# A helical minibinder on the surface of NrdR

The binder covers a largely helical surface of NrdR, a bacterial transcriptional repressor. Nonpolar side chains from several target helices and an adjoining loop lie among lysines, arginines and glutamates. The design is a minibinder of 72 residues in four helices.

Target sequence: MKCPSCQHNGTRVLDSRPVDDGKSIRRRRECESCHYRFTTFEKVEETPLIVVKKEGVREEFSREKMLRGLIKACEKRPVSLKTLEDMCFDIEKELRNQGCSEVKSELVGEMVMDRLAKIDEVAYVRFASVYRQFKDINVFIDELKDLIKKER

Starting design: GPSIDELIAELIAAKMRPTREALYEMLDLAEQIEQFQKDNPDDPEVPIKIQALLEEFSNAFGGEIKEFLFGQ

Modelled complex:
Amino acid sequence: MKCPSCQHNGTRVLDSRPVDDGKSIRRRRECESCHYRFTTFEKVEETPLIVVKKEGVREEFSREKMLRGLIKACEKRPVSLKTLEDMCFDIEKELRNQGCSEVKSELVGEMVMDRLAKIDEVAYVRFASVYRQFKDINVFIDELKDLIKKER
Amino acid sequence: GPSIDELIAELIAAKMRPTREALYEMLDLAEQIEQFQKDNPDDPEVPIKIQALLEEFSNAFGGEIKEFLFGQ
Repeated sequence: MKCPSCQHNGTRVLDSRPVDDGKSIRRRRECESCHYRFTTFEKVEETPLIVVKKEGVREEFSREKMLRGLIKACEKRPVSLKTLEDMCFDIEKELRNQGCSEVKSELVGEMVMDRLAKIDEVAYVRFASVYRQFKDINVFIDELKDLIKKER
Repeated sequence: GPSIDELIAELIAAKMRPTREALYEMLDLAEQIEQFQKDNPDDPEVPIKIQALLEEFSNAFGGEIKEFLFGQ
């Protein structure tokens, strides 16, 4: 690391400790050349994840908004809050691992749909009724048939 | 047979029940509503009521879900 006083590229760490509830590491450093002492903070790089809505509206991804929607979809269903929290965390992690700063809301919606189908069929239908925005009763019927019919 | 208003009311009631059996009832009722529309092609109220039903599905569970998906 470059010394802020003399521009020498070399420092040693004198002390390190977690701060800000473990979100940062505070380090005391000393320049190896001029012995100037200074403090640095090390954080996980946090890039914004932007969700692009249908009309081009951009909004920062919110796990809290997703969780509230899932809680509503799972109302009176045997799905724990922990299960829904874990789903939200996993979806955000997968989205960030794609390396894109922007994602379409349709991708997020499909990821939620895929996971709900495995967790609870009733919650899936409730979420789908909003997400798909059915314009025709036939499309609604087809979605239900695909979901609830077993092998024929 | 049942009127379109009765079919819609039963479907709404089935939607509010949080059970797998209610999903089967919803499918059966939706198919009866589709058939009612086919049997009454000249009644302009039928497609209006069906559209209102589909919009109610979106709204009944939709405030928090809409906020997440569409930003309201």

All structures here are models, so every effect on binding is a prediction and not a measurement. Each trial applies a mutation to the baseline, the best design up to that point, and is compared with it.

## Helix 3 and the region around target F140

The first trial, L54F, is superior by the score. Binder L54, in helix 3, lies against target F134, K135, D136 and I137. Phenylalanine keeps these contacts and also reaches F140, while binder I33 gains contact with target I137. Fuller coverage of this hydrophobic patch probably outweighs the losses: binder E34 leaves target N138, and binder F57 gives up its backbone hydrogen bond to target S129. L54F enters the baseline.

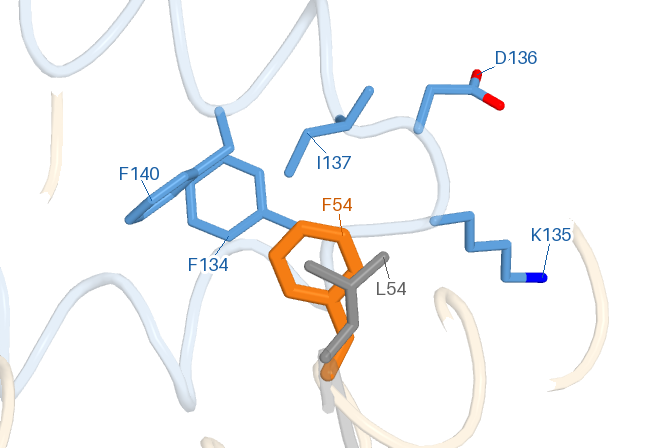
L54F beside target F134, K135, D136, I137 and F140, with the old side chain in gray, the new one in orange and target residues in blue. Here and below, any dashes link polar atoms that lie close in one sampled model; the discussion ignores those that don't recur across predictions.

One turn along the helix, F57L leaves the score about level. Leucine gives up the ring's packing against target S129 and F140 but restores the backbone hydrogen bond to S129. Elsewhere, binder K66 meets target V130, and binder E67 forms a salt bridge with target R68. Gains and losses may cancel, and F57 stays.

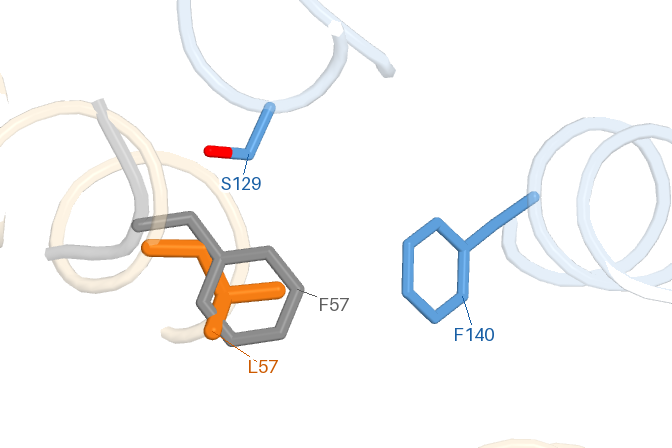
F57L with target S129 and F140.

## Helix 2 and the segments before it

By the score, L23K is inferior. Binder L23, in helix 2, rests on target E121, V122 and V125. Lysine leaves both valines for L147 and I148 and forms salt bridges with E121 and E151. Despite new hydrogen bonds nearby, binder R20 loses its own bridge to E121, and binder P18 and M26 lose target K76 and F140, respectively. The new polar contacts seem a poor exchange for leucine's nonpolar fit, so L23 is kept.

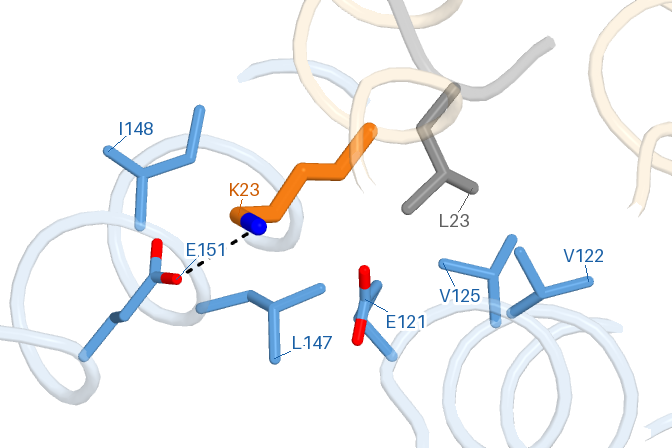
L23K among target E121, V122, V125, L147, I148 and E151.

R17K, in the preceding loop, makes little difference to the score. Both arginine and lysine only graze target V122 and R126, so the exchange preserves the charge and has little to disturb. The baseline retains R17.

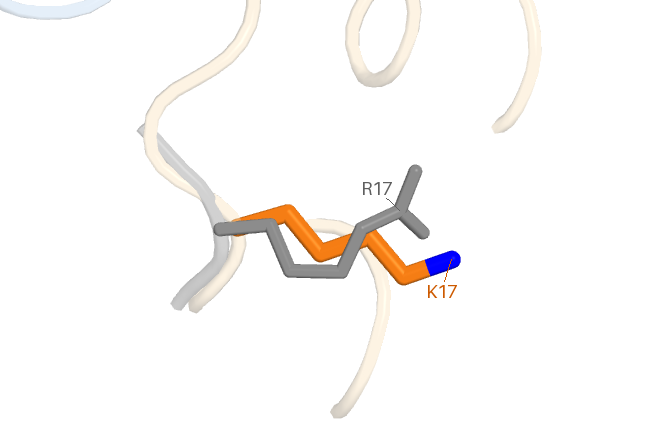
R17K, with no target residue near enough to be drawn.

With M26Q the score again holds steady. Binder M26, in helix 2, lies on target V125 and F140, whereas the more polar glutamine only brushes these and L144. Binder L27 also loses target I148. The methionine's packing apparently contributes little, although it remains in place.

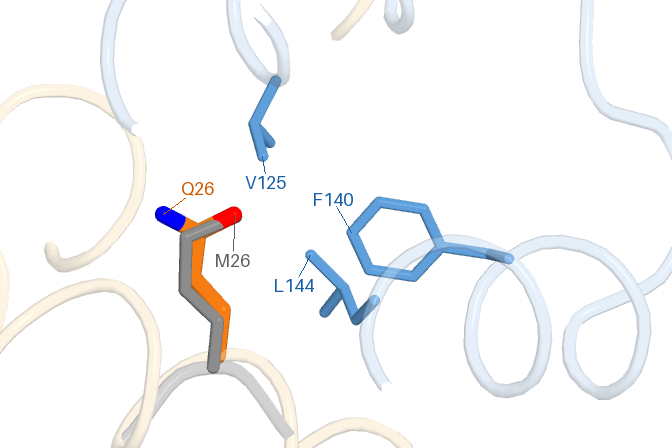
M26Q near target V125, F140 and L144.

Further along helix 2, E34G is neither superior nor inferior. Glutamate lies against target I137 and I141, while glycine, lacking a side chain, keeps only a faint contact with I137. Binder L27 loses I141, but binder I50 picks up I137, which may compensate. The mutation is not adopted.

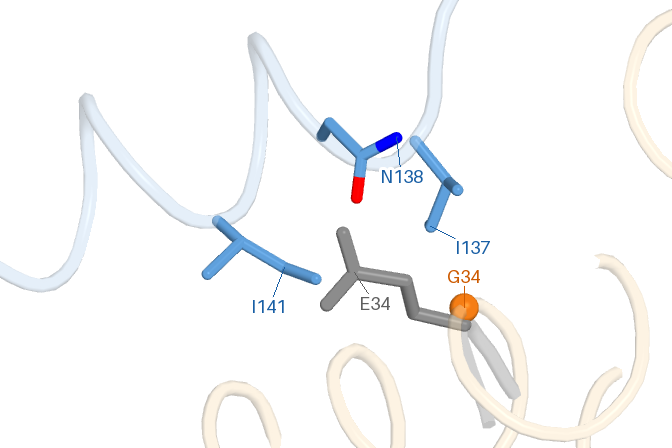
E34G with target I137, N138 and I141.

E10R scores much like the baseline. Neither side chain at this helix 1 position makes sustained contact with the target, which probably explains why a charge reversal is tolerated. E10 stays.

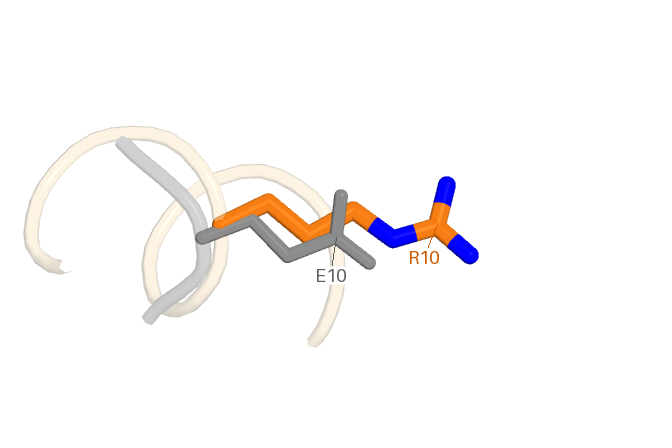
E10R, with no target residue within drawing range.

The score is also essentially unchanged by Y24L, in helix 2. Leucine meets target I148 just as tyrosine does, suggesting that this contact needs neither a ring nor a hydroxyl. The baseline keeps Y24.

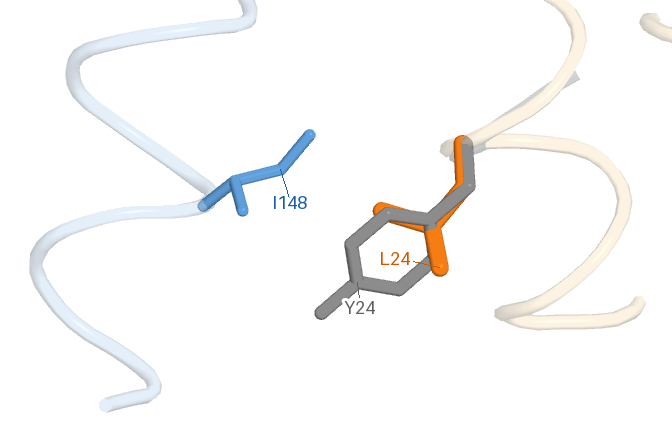
Y24L beside target I148.

## Helix 4 and the site around target M66

F68R is far inferior by the score. Binder F68, in helix 4, nestles among target K65, M66, V108, V112 and F127, and its backbone forms a hydrogen bond with K53. Arginine loses all of this and lies instead against the target's own R68, bringing positive charges together. Binder E64, E67 and L69 lose target R68, K65 and V130, respectively, though L69 gains M66. Leaving a hydrophobic site empty while adding repulsion is the likely cost, and F68 is retained.

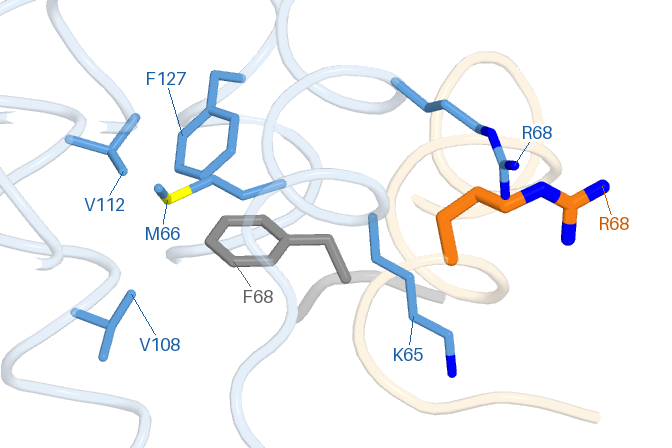
F68R with target K65, M66, R68, V108, V112 and F127.

Next door, E67D has no appreciable effect on the score. The shorter aspartate stays against target K65 and adds a salt bridge with it. Such pairs often yield little when water competes for both charges, which may apply here. E67 remains.

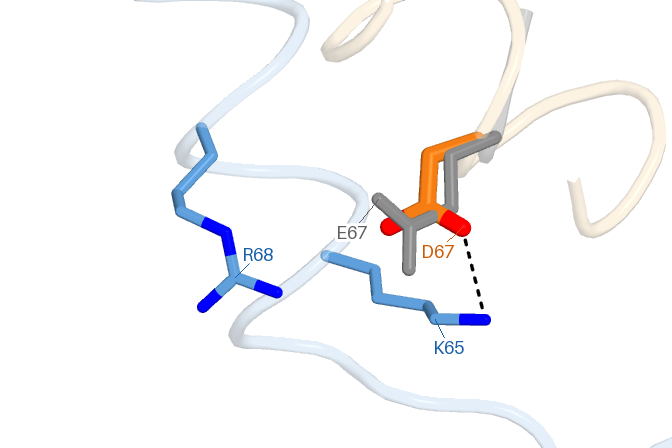
E67D near target K65 and R68.

The trial of F68T gives a design that is inferior by the score. Threonine touches target K65, M66 and G69 but misses V108, V112 and F127, and the hydrogen bond to K53 disappears. Binder E64, E67 and L69 suffer the same losses as with arginine, while binder K66 gains target V130. Because threonine is uncharged, the vacated site appears costly in itself, and repulsion may explain arginine's greater penalty. The baseline keeps its phenylalanine.

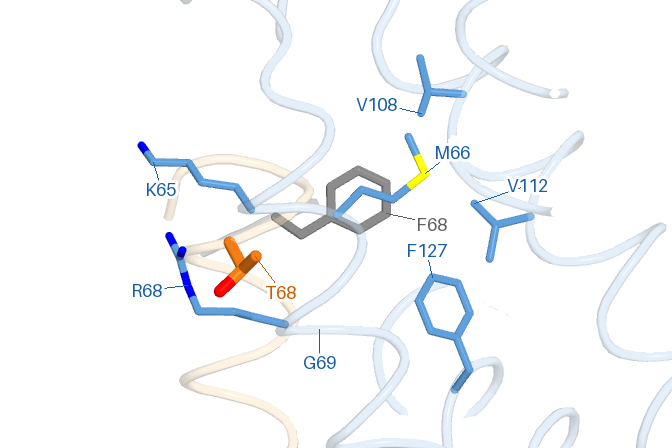
F68T with target K65, M66, G69, V108, V112 and F127.

## The target helices bearing R126 and K72

Back in helix 2, L23Y proves inferior by the score. Tyrosine keeps target E121 and V125, loses V122, and extends to L144, L147 and I148, forming a hydrogen bond with the L144 backbone. Meanwhile binder M26 loses target F140, and binder L27 loses I141 and I148. Like lysine, the longer side chain shifts away from V122 at the expense of neighboring contacts, suggesting that compact leucine fits better. L23 stays.

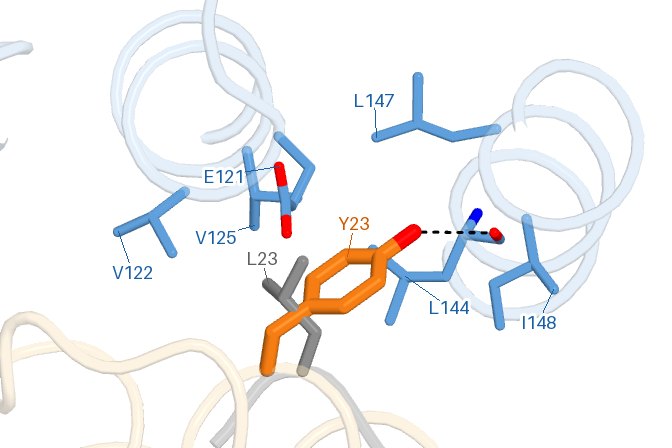
L23Y among target E121, V122, V125, L144, L147 and I148.

F61D, in the loop before helix 4, leaves the design on a par with the baseline. Both residues lie against target R126. An aromatic ring and a carboxylate are each plausible partners for arginine, which may explain the tolerance. F61 is kept.

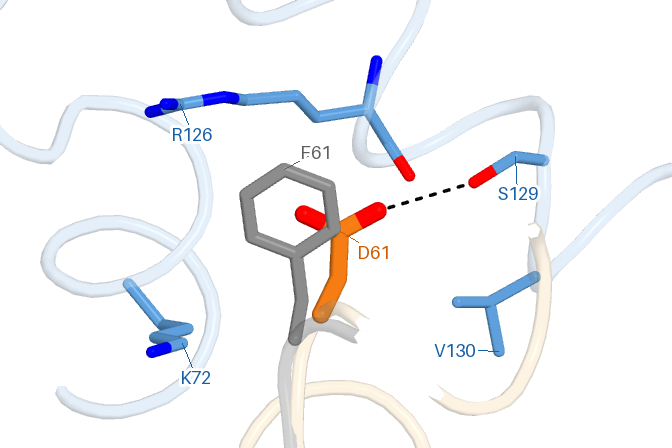
F61D with target K72, R126, S129 and V130.

The score rates R17W as inferior. Tryptophan, like the arginine it replaces in this loop, makes only glancing contact with target V122 and R126. The contacts do not explain the decline, and the mutation is discarded.

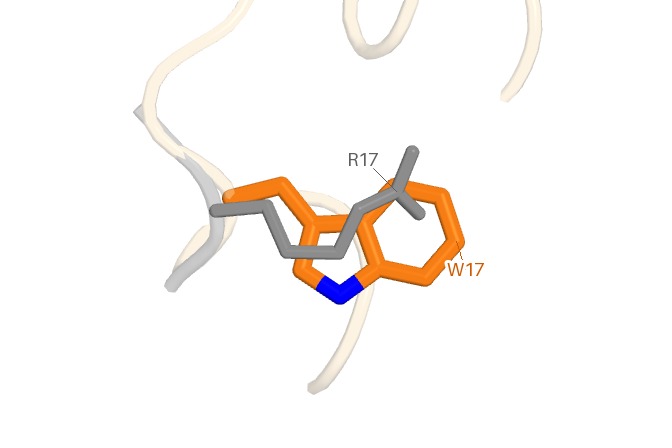
R17W, with no target residue close enough to appear.

In helix 4, E64W is inferior by the score. Glutamate lies against target R68 and K72. Tryptophan keeps K72 but exchanges R68 for G69, and binder I65 loses target A73. An acid probably suits these basic residues better, and the bulky ring may unsettle I65. E64 is retained.

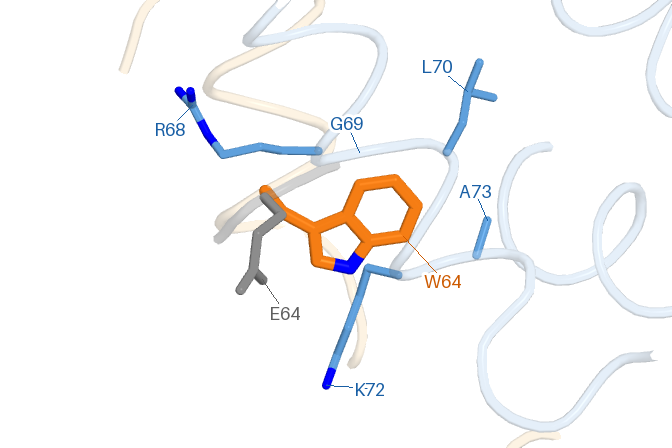
E64W with target R68, G69, L70, K72 and A73.

In helix 1, K15Y is far superior by the score. Binder K15 offers a hydrogen bond to target S129. Tyrosine preserves that bond and also packs against V125, R126 and S129. Binder I50 gains target I137, while binder M26 and F57 lose V125 and S129, respectively. The ring plausibly buries more surface, and it removes a positive charge from the vicinity of R126. K15Y joins the baseline.

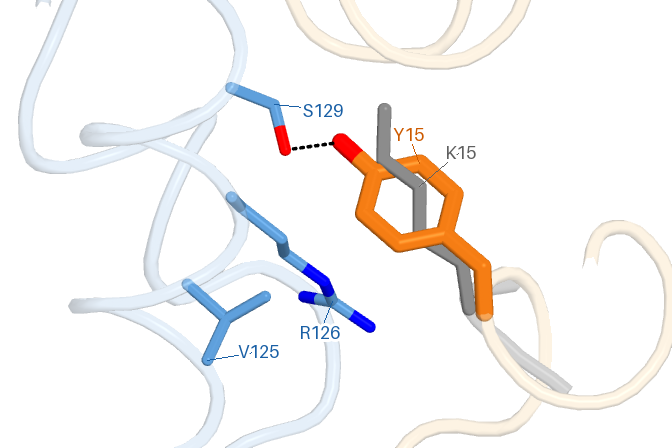
K15Y beside target V125, R126 and S129.

## The assembled interface

The best design carries L54F+K15Y. It is far superior to the starting design by the score, and its interface is predicted with confidence.

Final design: GPSIDELIAELIAAYMRPTREALYEMLDLAEQIEQFQKDNPDDPEVPIKIQALFEEFSNAFGGEIKEFLFGQ

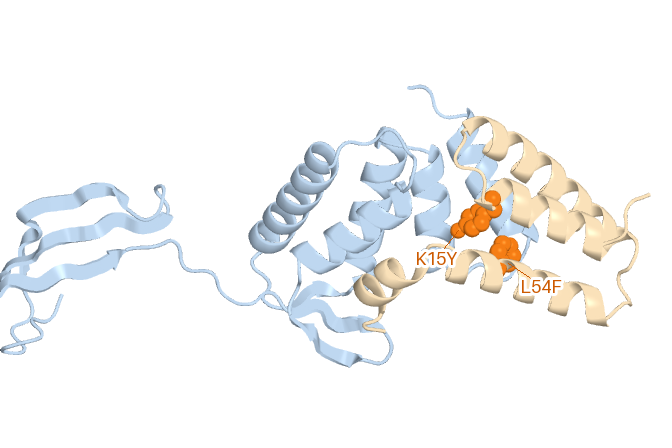
The final complex, with the target in pale blue, the binder in pale orange and the side chains that differ from the start as orange spheres.

## What the NrdR surface asks of a binder

The predictions favor aromatic residues at three binder positions: tyrosine at 15, packing on target V125 and R126 and bonding to S129; phenylalanine at 54, spanning target F134 to F140; and phenylalanine at 68, filling the site formed by target M66, V108, V112 and F127. They also favor leucine at binder position 23, against target V122 and V125, and glutamate at 64, beside target R68 and K72. Binder L27, A30, I65 and L69 add nonpolar packing in the model, but their importance is untested.

Binder positions 10, 24, 26, 34, 57, 61 and 67 each tolerate the substitution tried, and position 17 accepts lysine. The predictions disfavor arginine or threonine at 68, lysine or tyrosine at 23, and tryptophan at 17 or 64. On this surface, added bulk is expected to help where it covers nonpolar target atoms while largely preserving the surrounding packing, and new salt bridges offer no predicted gain in these trials.